# Side-chain changes in an antibody Fv modelled against the ribonuclease P protein

Target, the ribonuclease P protein component of Synechococcus sp.: MVLPASMRLRGHRCFSRLHRSQRRHHGKWMVLRQIKRDRTLLRSELRSQHDTTCRCALVISNKVSKRAVRRNRLRRLLHNHLRQRLEQRTDLAGTWLLFSLRPDAAEAEPAQLLEECDSLLKIAGLER

Starting Fv: VH: QITLKESGPTLVKPTQTLTLTCTVSGFSHTNNSVHWIRQPPGKALEWLGVIYSKGSKRYNAAFMSRLTITKDNSKNQVVLTMNNMDPVDTATYYCARRADNISASAYWGQGTLVTVSS VL: DIQMTQSPSSLSASVGDRVTITCKASQDVQFWLAWYQQKPGKAPKLLIYDADNRATGVPDRFSGSGYGTDFTFTISSLQPEDIATYFCQQLLSNPRTFGQGTKLEIK

The site comprises target helix residues from R70 to L77, the preceding loop at S65 to R67, the largely helical stretch from D104 to E115, and the loop residues K28 and W29. Binder residues are labelled VH or VL, and numbering is sequential along each chain rather than by an antibody scheme. All structures and shifts in binding are computational predictions, and none has been checked by experiment.

## The CDR loops facing R73, E109 and P110

Variant 1 changes R to H at VH position 98 and D to A at VL position 50, and predicted binding is far weaker than for the starting design. VL D50 originally forms a salt bridge with target R73, while VH R98 grazes target A106, E107 and E109. The variant cannot be placed reliably on the target. Alanine cannot keep the salt bridge, but either change could be responsible.

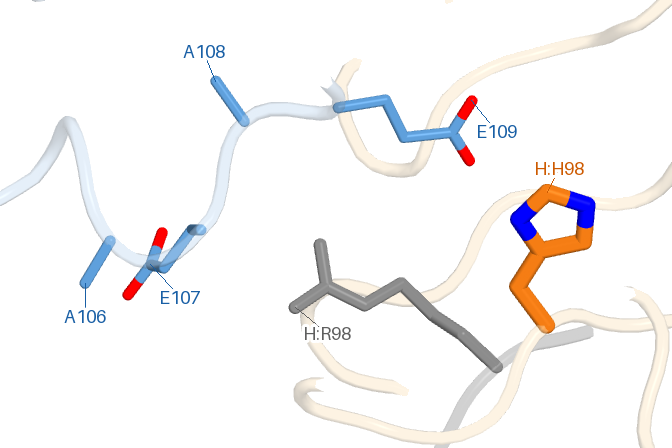
R to H at VH position 98 near target A106 to E109, with the old side chain gray, the new one orange and target residues blue. In every panel, a dashed line is a polar contact in that particular model; the text follows the consensus of the predictions, so the two can differ.

Variant 2 combines Y to F at VH position 52, S to Y at VH 103, D to N at VL 28 and N to Q at VL 94, and is expected to hurt greatly. VH Y52 rests against target E109 and Q112, whereas the other original residues make only marginal contact. No dependable complex emerges, so the contacts leave the loss unexplained.

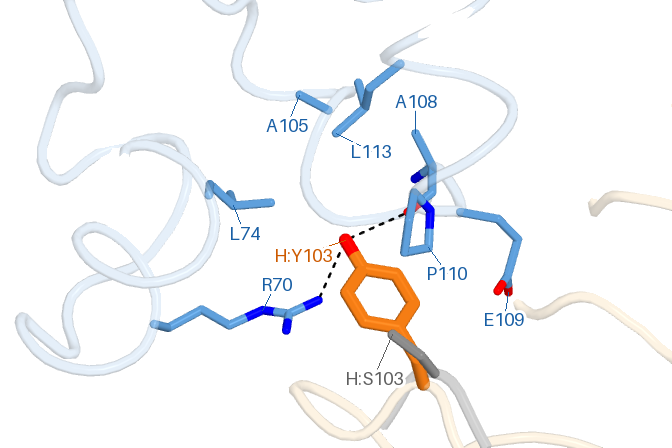
S to Y at VH position 103, with target R70, L74, E109 and P110.

Variant 3 changes Y to T at VH position 52, K to W at VH 54, D to A at VL 50 and L to Y at VL 92. The set is predicted to be strongly deleterious, and its binding mode is uncertain. It removes both the aromatic ring lying against target E109 and Q112 and the acid paired with target R73, plausible costs that cannot be separated here.

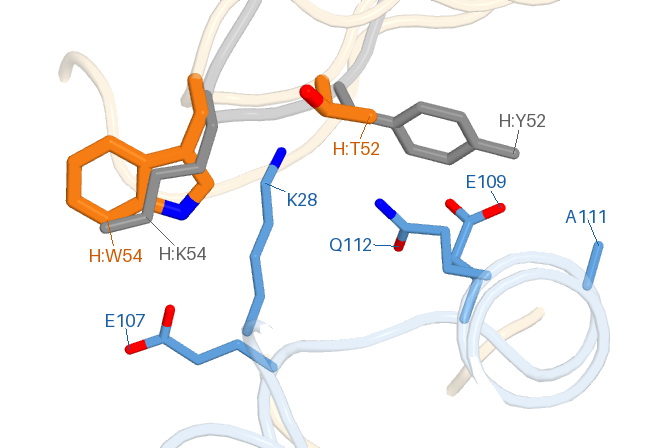
K to W at VH position 54 and Y to T at VH 52, laid onto the earlier pose near target K28, E109 and Q112.

Variant 4, L to Q at VL position 91, is predicted to diminish binding sharply. The leucine only brushes target P110, yet the glutamine variant has no well-defined placement. A nonpolar side chain may be needed here to support the shape of CDR-L3.

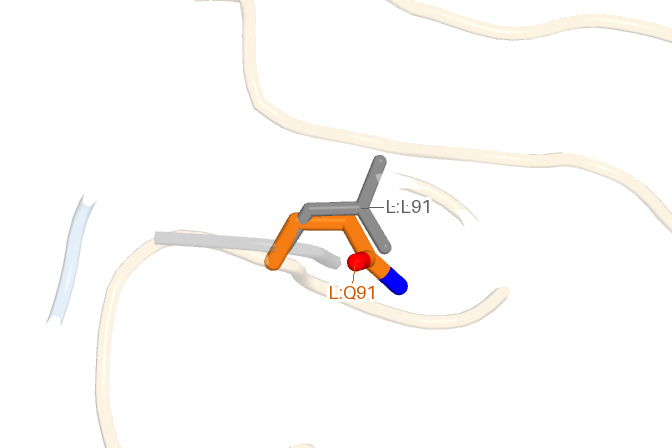
L to Q at VL position 91, with no target residue near enough to be drawn.

In variant 5, W to R at VL position 32 accompanies Y to F at VL 49, and the modelled interface deteriorates severely. VL W32 lies against target L77 and P110, while the framework residue VL Y49 has no lasting contact. The new contacts cannot be assigned, but replacing a broad ring with a positive charge near target R70 and R73 is probably unfavorable.

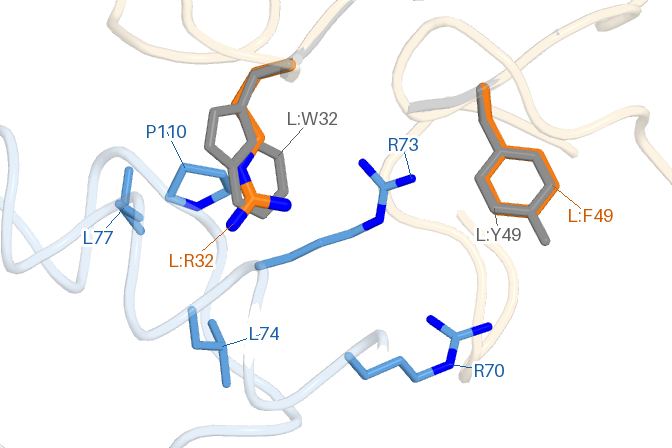
W to R at VL position 32 and Y to F at VL 49, laid onto the earlier pose near target R70, R73, L77 and P110.

Variant 6, F to E at VL position 31, is expected to help. The phenylalanine leans on target R73 and R76, and the glutamate instead forms a salt bridge with R76, suggesting that this basic helix prefers an acidic partner. Elsewhere, VH N101 loses a backbone hydrogen bond to target R70, and VH K54 comes close to the like charge of target K28. This variant becomes the running best.

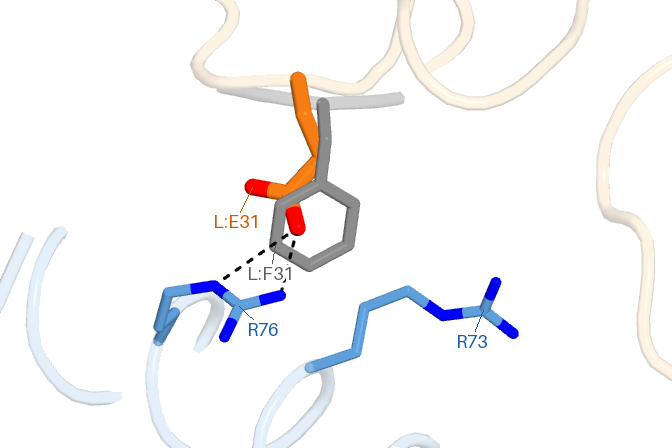
F to E at VL position 31, with target R73 and R76.

## The VH loops facing K28 and the acidic stretch

Variant 7 changes R to Y at VH position 58, R to H at VH 98, S to M at VH 103 and Q to H at VL 30. Predicted binding is much weaker. VH Y58 still touches target E115 but lacks the arginine's salt bridge, and VH H35 loses its hydrogen bond to target E109. A hydrogen bond from VH H98 and packing from VH M103, both with E109, apparently do not compensate. Either residue at VL 30 contacts target N80.

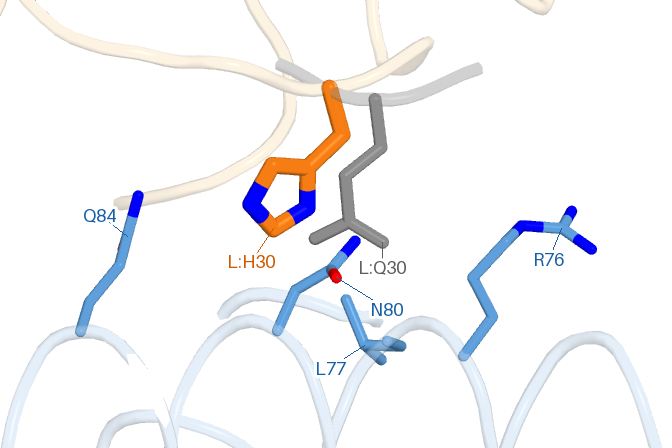
Q to H at VL position 30, with target R76, L77, N80 and Q84.

Variant 8, S to R at VH position 33, is predicted to be highly deleterious. The serine hydrogen-bonds to target E109, and with arginine the Fv finds no convincing position. The charge suits the nearby target glutamates, so bulk is the likelier problem.

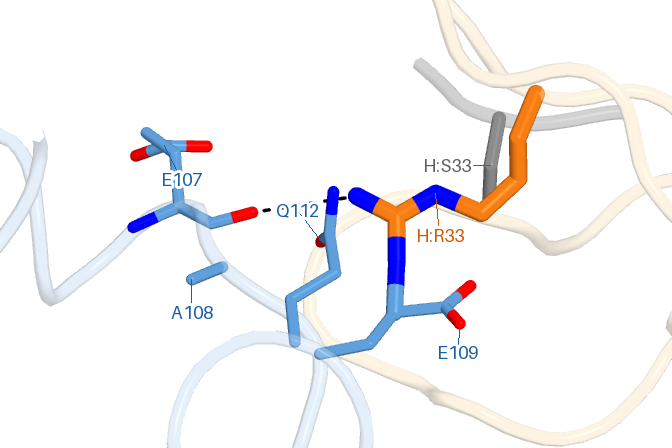
S to R at VH position 33, with target E107, E109 and Q112.

Variant 9 pairs N to R at VH position 32 with K to D at VH 54 and is predicted to boost binding. VH D54 forms a salt bridge with target K28, where lysine previously faced lysine. VH R32 lightly touches target E107, whereas the asparagine had no stable partner. Turning repulsion into attraction is a plausible explanation, although neither change is tested alone. Both are carried forward.

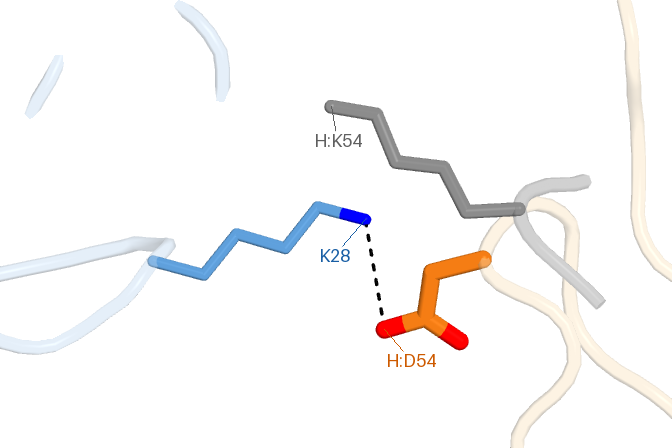
K to D at VH position 54, with target K28.

Variant 10 changes R to Y at VH position 32, S to D at VH 56, S to F at VH 105 and V to I at VL 29, and is predicted to be neutral. None of the new side chains engages the target consistently. Elsewhere, VH R98 gains a salt bridge with target E109 and VL N94 a hydrogen bond to target E115, perhaps offset by loss of the VH H35 bond to E109. The running best is unchanged.

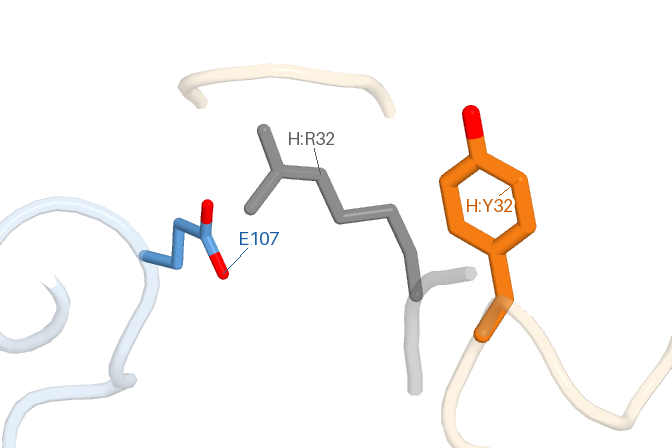
R to Y at VH position 32, with target E107.

Variant 11 combines S to D at VH position 56, S to L at VH 103, S to A at VL 93 and N to L at VL 94, and the modelled interface improves. The Fv shifts on the target, and VH D56 now forms a salt bridge with target K28. VH L103 settles against target E107 and VL L94 against target E109 and Q112, where their predecessors hardly reached the surface. VL A93 remains peripheral.

The leucines may be covering the nonpolar stems of these polar side chains. In the new orientation, VH S33 hydrogen-bonds to target E107 instead of E109, VH H35 releases E109, and VH Y52 moves its packing from target Q112 to K28. No single change can take the credit, and all four enter the running best.

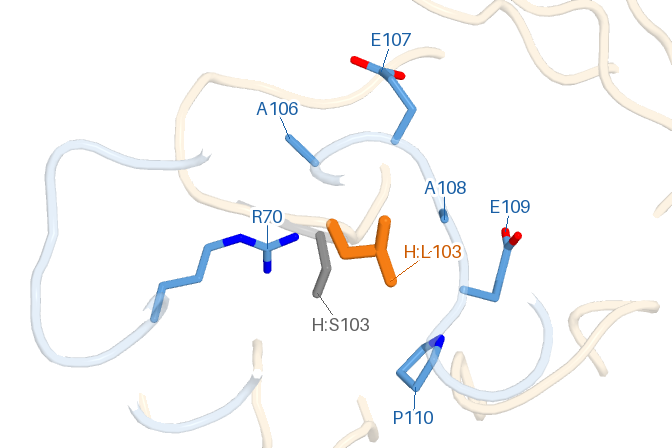
S to L at VH position 103, with the old binder laid onto the new pose near target R70 and A106 to P110.

Variant 12 makes S to R at VH position 33 in this new setting and is expected to hurt severely. The serine now holds target E107 through side-chain and backbone hydrogen bonds. Arginine again leaves the complex ill-defined, consistent with a position that needs a small residue.

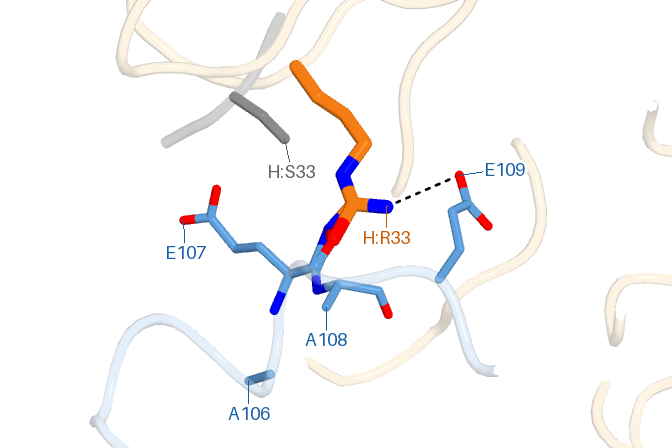
S to R at VH position 33, with target A106 to E109.

## CDR-L3 beside P110 and A111

With variant 13, L to F at VL position 92, predicted binding is stronger. Phenylalanine preserves the contact with target P110 and the backbone-to-backbone hydrogen bond with target A111, and extends its packing over A111. The flat ring probably covers this nonpolar patch more fully. VH L103 also gains contact with target E109, while VH R98 loses packing against target E107. The change is retained.

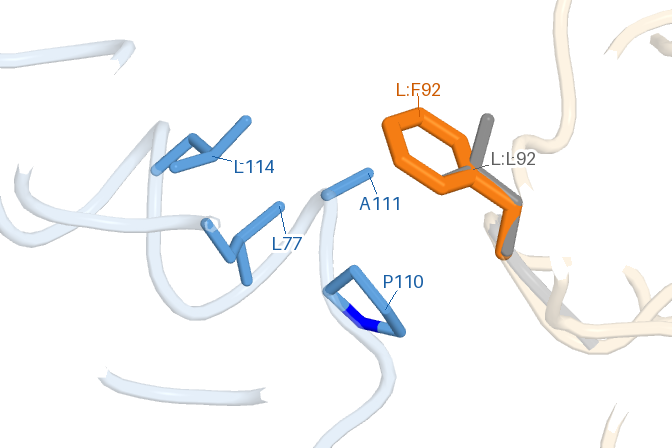
L to F at VL position 92, with target L77, P110, A111 and L114.

Variant 14, F to Y at VL position 92, leaves predicted binding about the same. The contacts with target P110 and A111 persist, and the hydroxyl adds none, so the running best keeps phenylalanine. This tolerance suggests that tyrosine was not the main liability in variant 3, although the pose has since shifted.

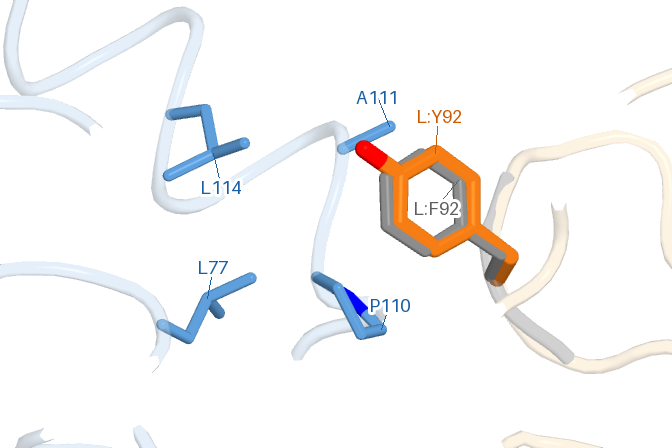
F to Y at VL position 92, with target L77, P110, A111 and L114.

## The VH loops beside D104 and the S65 loop

Variant 15 joins S to R at VH position 33 with S to F at VH 53 and is predicted to diminish binding greatly. VH R33 forms salt bridges with target E107 and E109, and VH F53 lies against target W29 and D104, where serine only skimmed D104. However, VH Y52 loses packing against target E107, VH D56 loses packing against target K28, and VH R58 loses its hydrogen bond to target Q112. The larger side chains seem to gain contacts at their neighbors' expense.

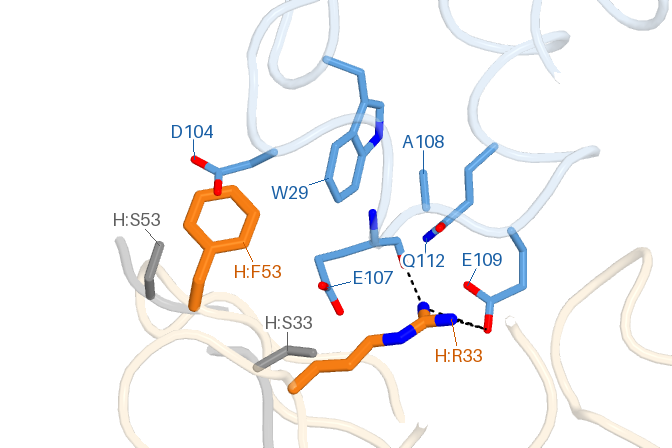
S to R at VH position 33 and S to F at VH 53, with target W29, D104, E107 and E109.

Variant 16 changes N to S at VH position 101 and E to P at VL 31, and predicted binding is weaker. VH S101 keeps the contacts with target S65 and R67 but lacks the asparagine's hydrogen bond to the target K66 backbone. VL E31, by now paired with target R73, gives way to a proline that touches R73 without a salt bridge. VH L103 also loses contact with target A108 and E109. Either change may contribute.

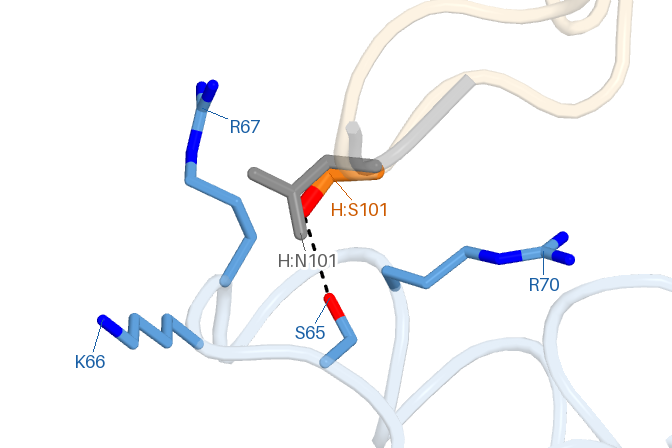
N to S at VH position 101, with target S65, K66, R67 and R70.

Variant 17, N to D at VH position 101, is predicted to be neutral. Aspartate reproduces the hydrogen bonds to target S65 and the K66 backbone, and the contact with R67. Reach and hydrogen bonding appear to matter more here than charge, and asparagine stays.

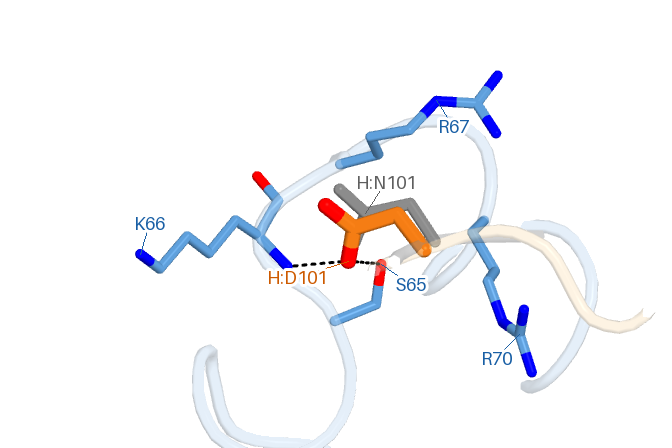
N to D at VH position 101, with target S65, K66, R67 and R70.

## The whole interface

The overall best is variant 13, with predicted binding far stronger than at the start and a confidently modelled interface. It carries the new residues R32, D54, D56 and L103 in VH, and E31, F92, A93 and L94 in VL.

Its sequence is: VH: QITLKESGPTLVKPTQTLTLTCTVSGFSHTNRSVHWIRQPPGKALEWLGVIYSDGDKRYNAAFMSRLTITKDNSKNQVVLTMNNMDPVDTATYYCARRADNILASAYWGQGTLVTVSS VL: DIQMTQSPSSLSASVGDRVTITCKASQDVQEWLAWYQQKPGKAPKLLIYDADNRATGVPDRFSGSGYGTDFTFTISSLQPEDIATYFCQQLFALPRTFGQGTKLEIK

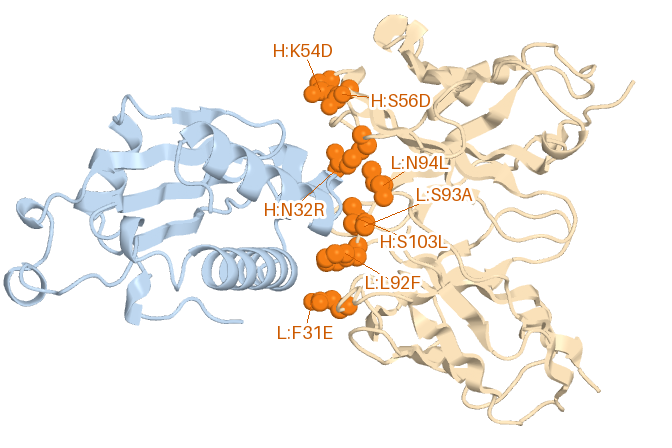
The final complex, with the target pale blue, the binder pale orange and side chains that differ from the start as orange spheres.

The predictions favor a binder that matches the target's charges patch by patch. Acidic residues at VL 31 and VL 50 face target R73, and those at VH 54 and VH 56 face target K28. Arginines at VH 98 and VL 96 pair with target E107 and E109, respectively. Hydrogen bonds come from a small residue at VH 33, from VH R58 to target Q112, and from asparagine or aspartate at VH 101 to the target S65 loop.

For packing, the models favor VL W32 and phenylalanine or tyrosine at VL 92 around target P110, with VH Y52 against target K28, W29 and E107. Leucines at VH 103 and VL 94 fit along the acidic stretch, although their predicted benefit is seen only within a group of changes.

The clearest changes to avoid are arginine at VH 33 and glutamine at VL 91, each predicted to be strongly deleterious alone. Combinations that remove VL D50, VL W32, VH Y52, VH R58 or VH R98 also fare poorly in the models, and a new salt bridge is not expected to help if making room for it disrupts the surrounding contacts.